# A nanobody against the helical face of a PIN family toxin

The nanobody in this study covered a mostly helical surface of a putative PIN family toxin, a toxin-antitoxin system component from unclassified Elusimicrobiota. Nonpolar side chains lay among positively charged arginines on this surface, with loop residues at one edge. All structures and effects on binding described here came from computational prediction, not laboratory measurement.

Target sequence: MVRVVLDTNVFISMLLKSRNCLKIRETFLNNLFEVIISPNLMREFLLTVRKEKFKDIFSRREIENLIELINTDMALIIPEEKISICRDSADNIILECAAAGKADFIVTGDNDLLALKSFRKIRIITPINFLKIL

Starting nanobody: QVKLEESGGGLVQAGGSLRLSCAASGRSLIFDDNGWFRQTPGKERELVAAIELFGIGTHYADSVKGRFTISRDNAKSTVYLQMNSLKPEDTAVYYCAARDIAFGELYWGPGTQVTVSS

Structure prediction before any mutation:
């Protein structure tokens, strides 16, 4: 089973109804890959969805439905290794989750992560390129 | 919307132990930060112990370190406070709290009295 870490912005893009990210969600619901999440990555998503710029864009119900999906269908991994190769701590949190979860892919639109191309055999790819390999 | 209810309080002699429980209904606590607070008459509520989302990561007030343990059973949506080596100064009303990270909302239980006699 393919194991994947989704960047926080992929979850945000699902709430924004992005075509590619909604397709990723659909493919996940069809059991074509396993999503891995960590406490720090989940906290980042929860804090991001609360940001002022999203205040009137996401309904409470939509946020609750995505949180329930994460709670019931995603694999929790608790990283013990600190990774600090990126300037942005949010990017290092993604690397920590992926390494601890033995992920095959990190799906992100973040250019700093994408510039790495891979990390410890974990491929770092865009949402559109991830959809092409499914 | 979460509803919290504490239990397990009561009267105990100094040096004894109590286990407080806080049951949540209405939704899961797995994505909340939780805490136990206590209050004596005439004073503000003070944090006793906190546990982070997923039930990992704990924090304690200096006055209870080594004596109290916070834990969470995510499947039962229940937060616990194991209180050992109790002292008369631990006498207070103990409140369970949940902080909803996604919406920034703070919820409290009605509280349970703990009385430690010398």
């Amino acid at each position: 089973m393919v194991r994947v870490v989704l960047d926080t912005n992929v979850f945000i893009s699902m709430l924004l109804k992005s075509r590619n990210c909604l397709k990723i969600r659909e493919t996940f619901l069809n059991n074509l890959f396993e999503v891995i999440i960590s406490p720090n990555l989940m906290r980042e998503f929860l804090l991001t969805v609360r940001k002022e710029k999203f205040k009137d864009i996401f309904s409470r119900r939509e946020i609750e439905n995505l949180i329930e999906l994460i709670n019931t269908d995603m694999a929790l991994i608790i990283p013990e290794e600190k990774i600090s190769i990126c300037r942005d701590s949010a990017d290092n949190i993604i690397l920590e989750c992926a390494a601890a979860g033995k992920a095959d892919f990190i799906v992100t639109g973040d250019n700093d992560l994408l510039a790495l191309k891979s990390f410890r055999k974990i491929r770092i790819i865009t949402p559109i390129n991830f959809l092409k390999i499914l | 919307q979460v509803k919290l209810e504490e239990s397990g309080g009561g009267l105990v002699q100094a040096g004894g132990s109590l286990r407080l429980s806080c049951a949540a209904s209405g939704r899961s606590l797995i994505f909340d930060d939780n805490g136990w607070f206590r209050q004596t008459p005439g004073k503000e509520r003070e944090l006793v112990a906190a546990i982070e989302l997923f039930g990992i990561g704990t924090h304690y007030a200096d006055s209870v370190k080594g004596r109290f343990t916070i834990s969470r059973d995510n499947a039962k949506s229940t937060v616990y406070l194991q209180m050992n080596s109790l002292k008369p100064e631990d006498t207070a009303v103990y409140y369970c709290a949940a902080r909803d990270i996604a919406f920034g909302e703070l919820y409290w239980g009605p509280g349970t009295q703990v009385t430690v006699s010398s």

Residues are numbered sequentially along each chain, not by an antibody convention. In the starting model, the binder's CDR1 loop laid F31 against target M42, L46, I67 and N71, and paired D33 with target R43. In CDR2, L53, F54 and I56 surrounded target P39. CDR3 reached from target L46 to the helix bearing R60, I63 and E64. Each variant was built from, and compared with, the best design so far, called the working design.

## I101→Y and F103→K

Taken together, I101→Y and F103→K were predicted to make binding far weaker. In the working design, I101 rested on target L46 and L47, with a backbone hydrogen bond to R50, while F103 lay against target R60, I63 and E64. The variant could not be placed reliably on the target. Tyrosine may have been too bulky, or lysine a poor substitute for a nonpolar ring. Neither change was kept.

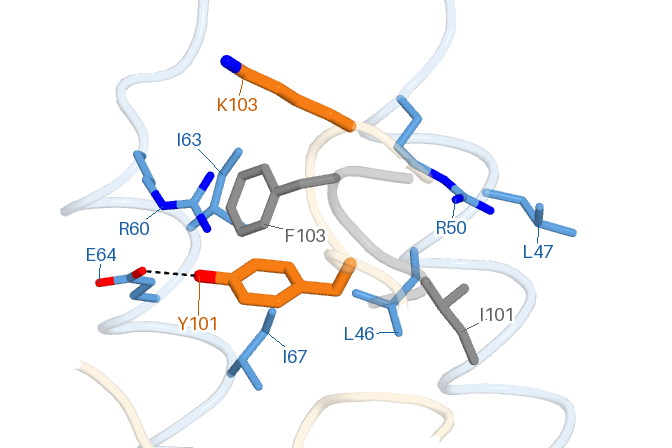
I101→Y and F103→K near target L46, L47, R50, R60, I63 and E64, with old side chains in gray, new ones in orange and target residues in blue. Throughout, dashed lines are the polar contacts of just the one model drawn; some don't hold up in repeat predictions, and the text doesn't count them.

## F54→M and I101→V

The variant with F54→M and I101→V was predicted to preserve affinity. Methionine touched the same target residues as phenylalanine had: P39, M42 and L76. Valine retained isoleucine's contacts with target L46 and L47 and the backbone bond to R50. Both sites seemed to accept another nonpolar side chain, but with no gain, the working design stayed as it was.

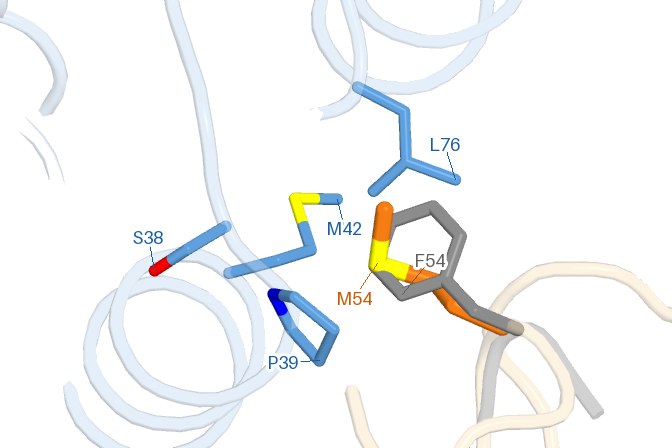
F54→M beside target P39, M42 and L76.

## F103→G

Carrying F103→G, the modelled complex appeared far less stable. Glycine removed the ring that had covered target R60, I63 and E64, and no dependable binding arrangement emerged. This single change suggested that F103 was an anchor, although glycine's added flexibility could also have unsettled the loop. F103 was retained.

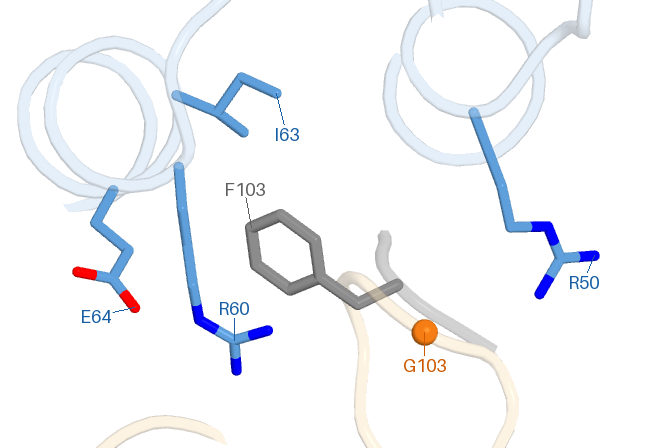
F103→G, laid onto the earlier design's pose, with target R50, R60, I63 and E64.

## F31→W and G104→D

According to the model, F31→W with G104→D probably raised affinity by a large margin. G104 had only grazed target R50, whereas aspartate lay against it and formed a salt bridge, an attraction between opposite charges. W31 kept contact with target M42 but lost phenylalanine's contacts with L46, I67 and N71. Nearby, binder F54 traded target M42 for I78, which binder I56 no longer touched.

The salt bridge was an appealing explanation, but this comparison could not divide the credit. Both changes entered the working design.

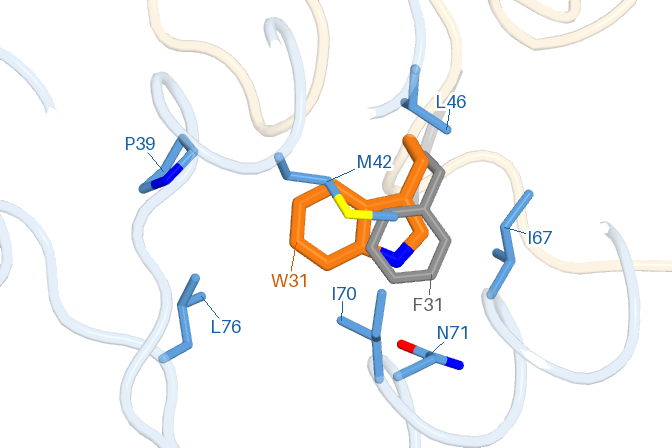
F31→W among target P39, M42, L46, I67 and N71.

## D33→N and I101→L

With D33→N and I101→L, the nanobody was expected to bind less tightly. Neutral asparagine lost aspartate's salt bridge to target R43 and made no steady contact in its place. Leucine kept target L46 and the backbone bond to R50 but lost L47. Binder E52 gained a salt bridge to target R43, and W31 a hydrogen bond to target N71, apparently without making up the deficit. The pair was discarded.

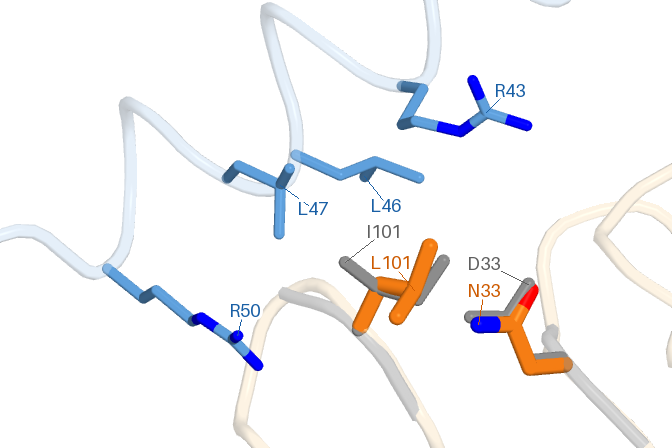
D33→N and I101→L beside target R43, L46, L47 and R50.

## L53→T and F103→I

The prediction classed L53→T with F103→I as strongly affinity-lowering. L53 had leaned on target R43, and F103 on target R60, I63 and E64, but the variant's position was too uncertain to assign new contacts. Threonine offered less nonpolar surface, and branched isoleucine may have fitted poorly where a flat ring had been. Either could have been responsible, and neither was adopted.

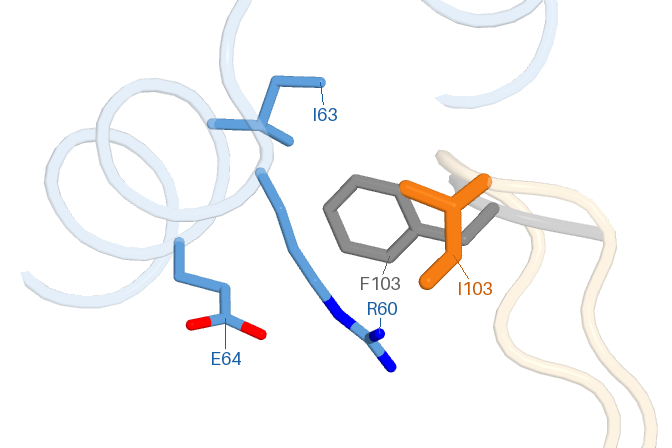
F103→I with target R60, I63 and E64.

## I56→L and D100→E

With I56→L and D100→E in place, the computed complex appeared more stable. Isoleucine had touched only target P39, while leucine also reached N40 and R43. D100 had scarcely met target R60. Glutamate, one methylene longer, formed a salt bridge with it, though it also approached the negative charge of target E64.

Elsewhere, binder W31 gained contact with target L46 and a hydrogen bond to N71, and binder E52 settled against target R43. Better reach at either changed position may have helped, and both changes were carried forward.

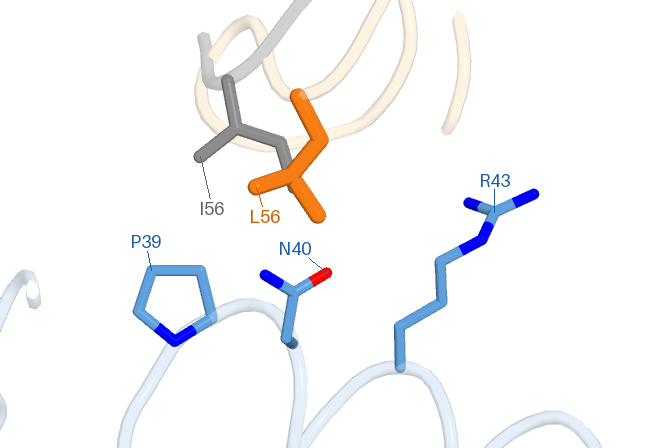
I56→L beside target P39, N40 and R43.

## D33→G and L56→F

The model indicated that D33→G with L56→F probably lowered affinity sharply. Glycine gave up the salt bridge to target R43, and F56 kept target P39 and N40 but also lost R43. Binder E52 no longer rested against that arginine, and binder L53 left target P39, which W31 now touched. The loss of several contacts around target R43 plausibly explained the decline. The working design was unchanged.

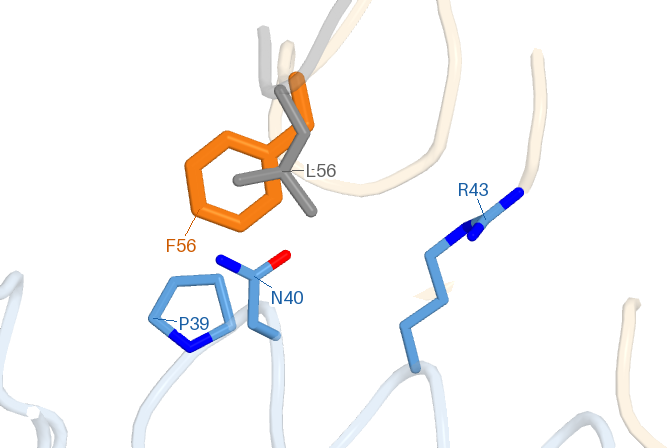
L56→F with target P39, N40 and R43.

## L53→F

Taken alone, L53→F was predicted to tighten binding. Phenylalanine kept leucine's contacts with target P39 and R43 and extended to L46. The larger ring probably covered more of this helix's nonpolar surface. F53 joined the working design.

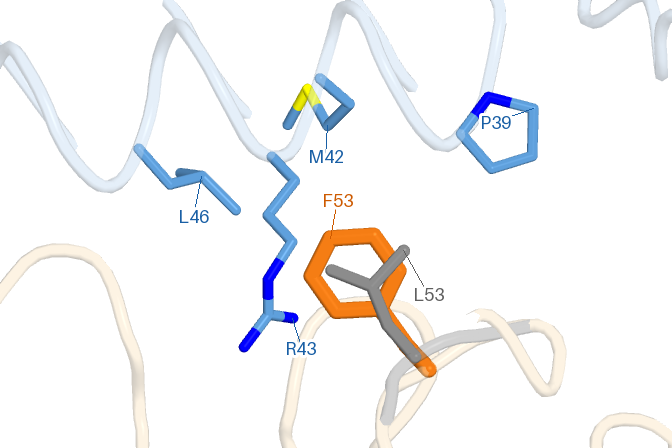
L53→F against target P39, M42, R43 and L46.

## E52→Q and D104→G

The combination of E52→Q and D104→G was computed to leave affinity about the same. Glutamine still lay against target R43 but lacked glutamate's salt bridge. Glycine lost the bridge to target R50 and only brushed that residue. A salt bridge on an exposed surface can be worth little, because forming it partly strips water from both charges. The result also cast doubt on D104 as the main source of the earlier gain. E52 and D104 nevertheless stayed.

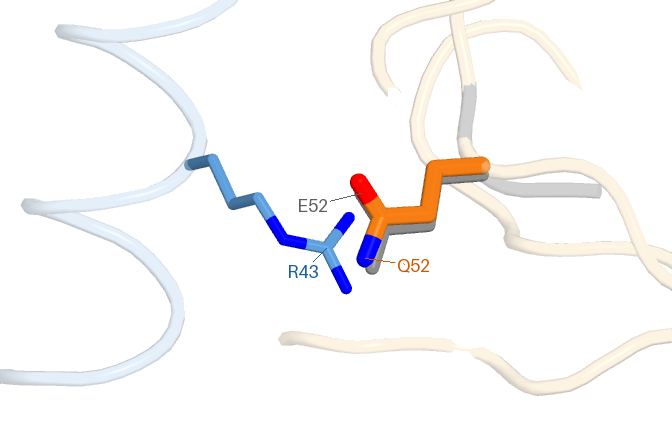
E52→Q beside target R43.

## D33→L and I101→V

Bearing D33→L and I101→V, the complex appeared far less stable in the prediction. Leucine lost the salt bridge to target R43 and found no steady partner. Valine again preserved the contacts with target L46, L47 and R50. Since valine had been tolerated alongside F54→M, the loss of aspartate was the likelier cause. Both changes were dropped.

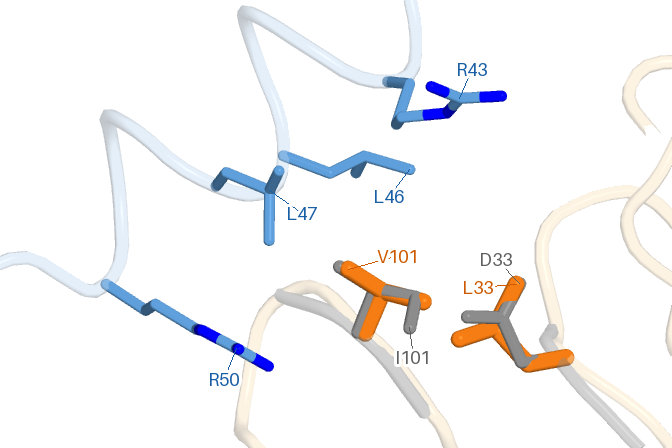
D33→L and I101→V near target R43, L46, L47 and R50.

## F103→L and E105→D

In the model, F103→L with E105→D probably reduced affinity. Leucine still touched target R60, I63 and E64, and aspartate still paired with R60. The differences lay elsewhere: binder E100 lost its bridge to target R60, I101 its backbone bond to target R50, and W31 its contact with target L46, while A102 gained target L46 and V49. The smaller side chains may have kept their partners by shifting CDR3 at their neighbors' expense. Neither was kept.

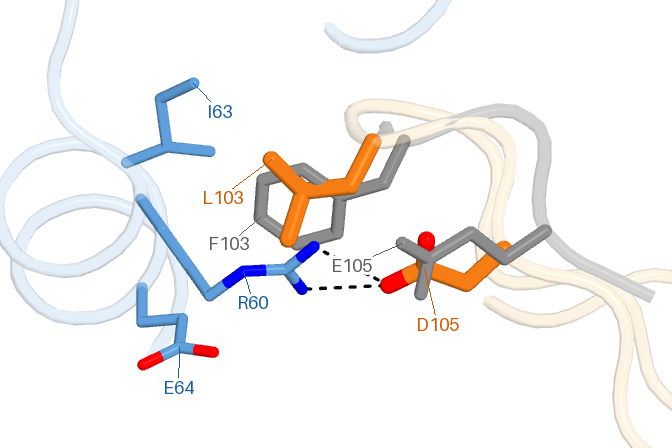
F103→L and E105→D with target R60, I63 and E64.

## E100→D and D104→G

Together, E100→D and D104→G were expected to loosen binding. Position 100 lost its salt bridge to target R60, position 104 lost its bridge to target R50, and both were left merely skimming R50. Because D104→G had been tolerated with E52→Q, the shorter acid at 100 was the more likely cause, though the losses may have compounded. The working design kept E100 and D104.

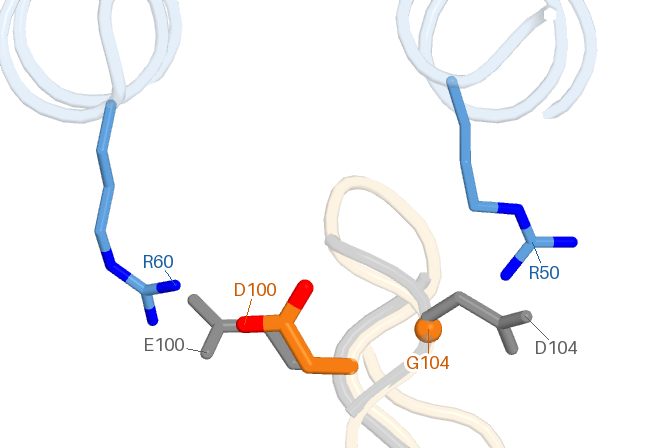
E100→D and D104→G near target R50 and R60.

## D33→E

D33→E was predicted to be affinity-lowering. Despite having the same charge, glutamate lost the bridge to target R43 and held no steady contact. Binder E52 also parted from target R43, and L56 from target P39, while F53 gained target M42 and Y107 a hydrogen bond to target R60. This site seemed to need aspartate's length as well as its charge, and D33 remained.

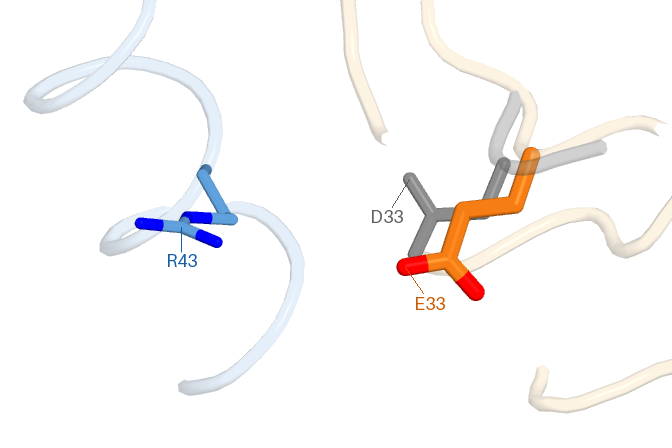
D33→E beside target R43.

## W31→F

With the reversion W31→F, the modelled complex appeared less stable. Phenylalanine touched target M42, L46, I67 and N71, but could not make tryptophan's hydrogen bond to N71. Binder F54 lost target I78, while F53 gained target M42. This single change supported a contribution from W31, perhaps through its larger ring and hydrogen-bonding NH group. Tryptophan was retained.

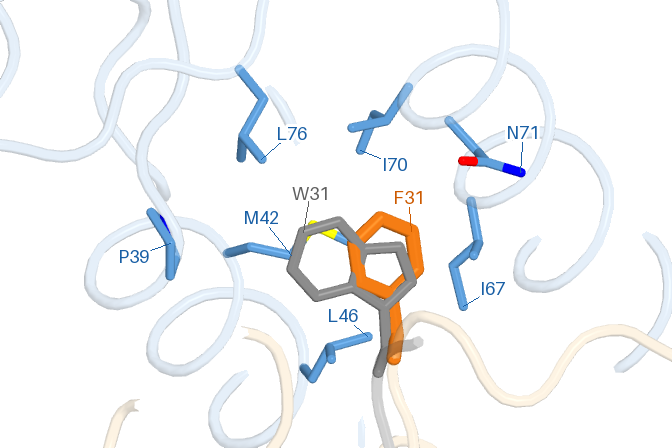
W31→F among target M42, L46, I67 and N71.

## The final design

The best design overall carried F31→W, L53→F, I56→L, D100→E and G104→D. It was predicted to bind far better than the starting nanobody, with a confidently modelled interface.

Final nanobody: QVKLEESGGGLVQAGGSLRLSCAASGRSLIWDDNGWFRQTPGKERELVAAIEFFGLGTHYADSVKGRFTISRDNAKSTVYLQMNSLKPEDTAVYYCAAREIAFDELYWGPGTQVTVSS

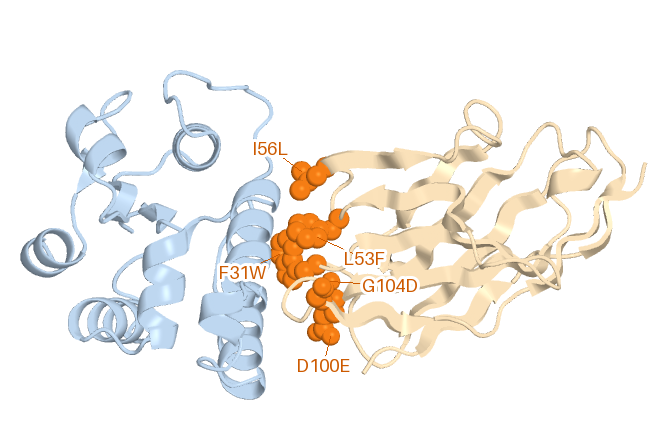
The whole final complex, with the target in pale blue, the binder in pale orange and side chains that differ from the start as orange spheres.

## What this target wants from a binder

The predictions favored aromatic side chains at three binder positions: W31 against target M42, L46 and N71, F53 across target P39, R43 and L46, and F103 against target R60, I63 and E64. Nonpolar residues at 54, 56 and 101 completed the cover, with methionine at 54 and valine at 101 tolerated as a pair.

They also favored acids of suitable length opposite the target's arginines, most clearly the short D33 at R43 and probably the longer E100 at R60. The bridges from binder E52 and D104 seemed more dispensable, and that from E105 was never tested alone. The changes to avoid were replacing D33, even with another acid, and removing the ring at 103, since every variant that did either was predicted to bind less well.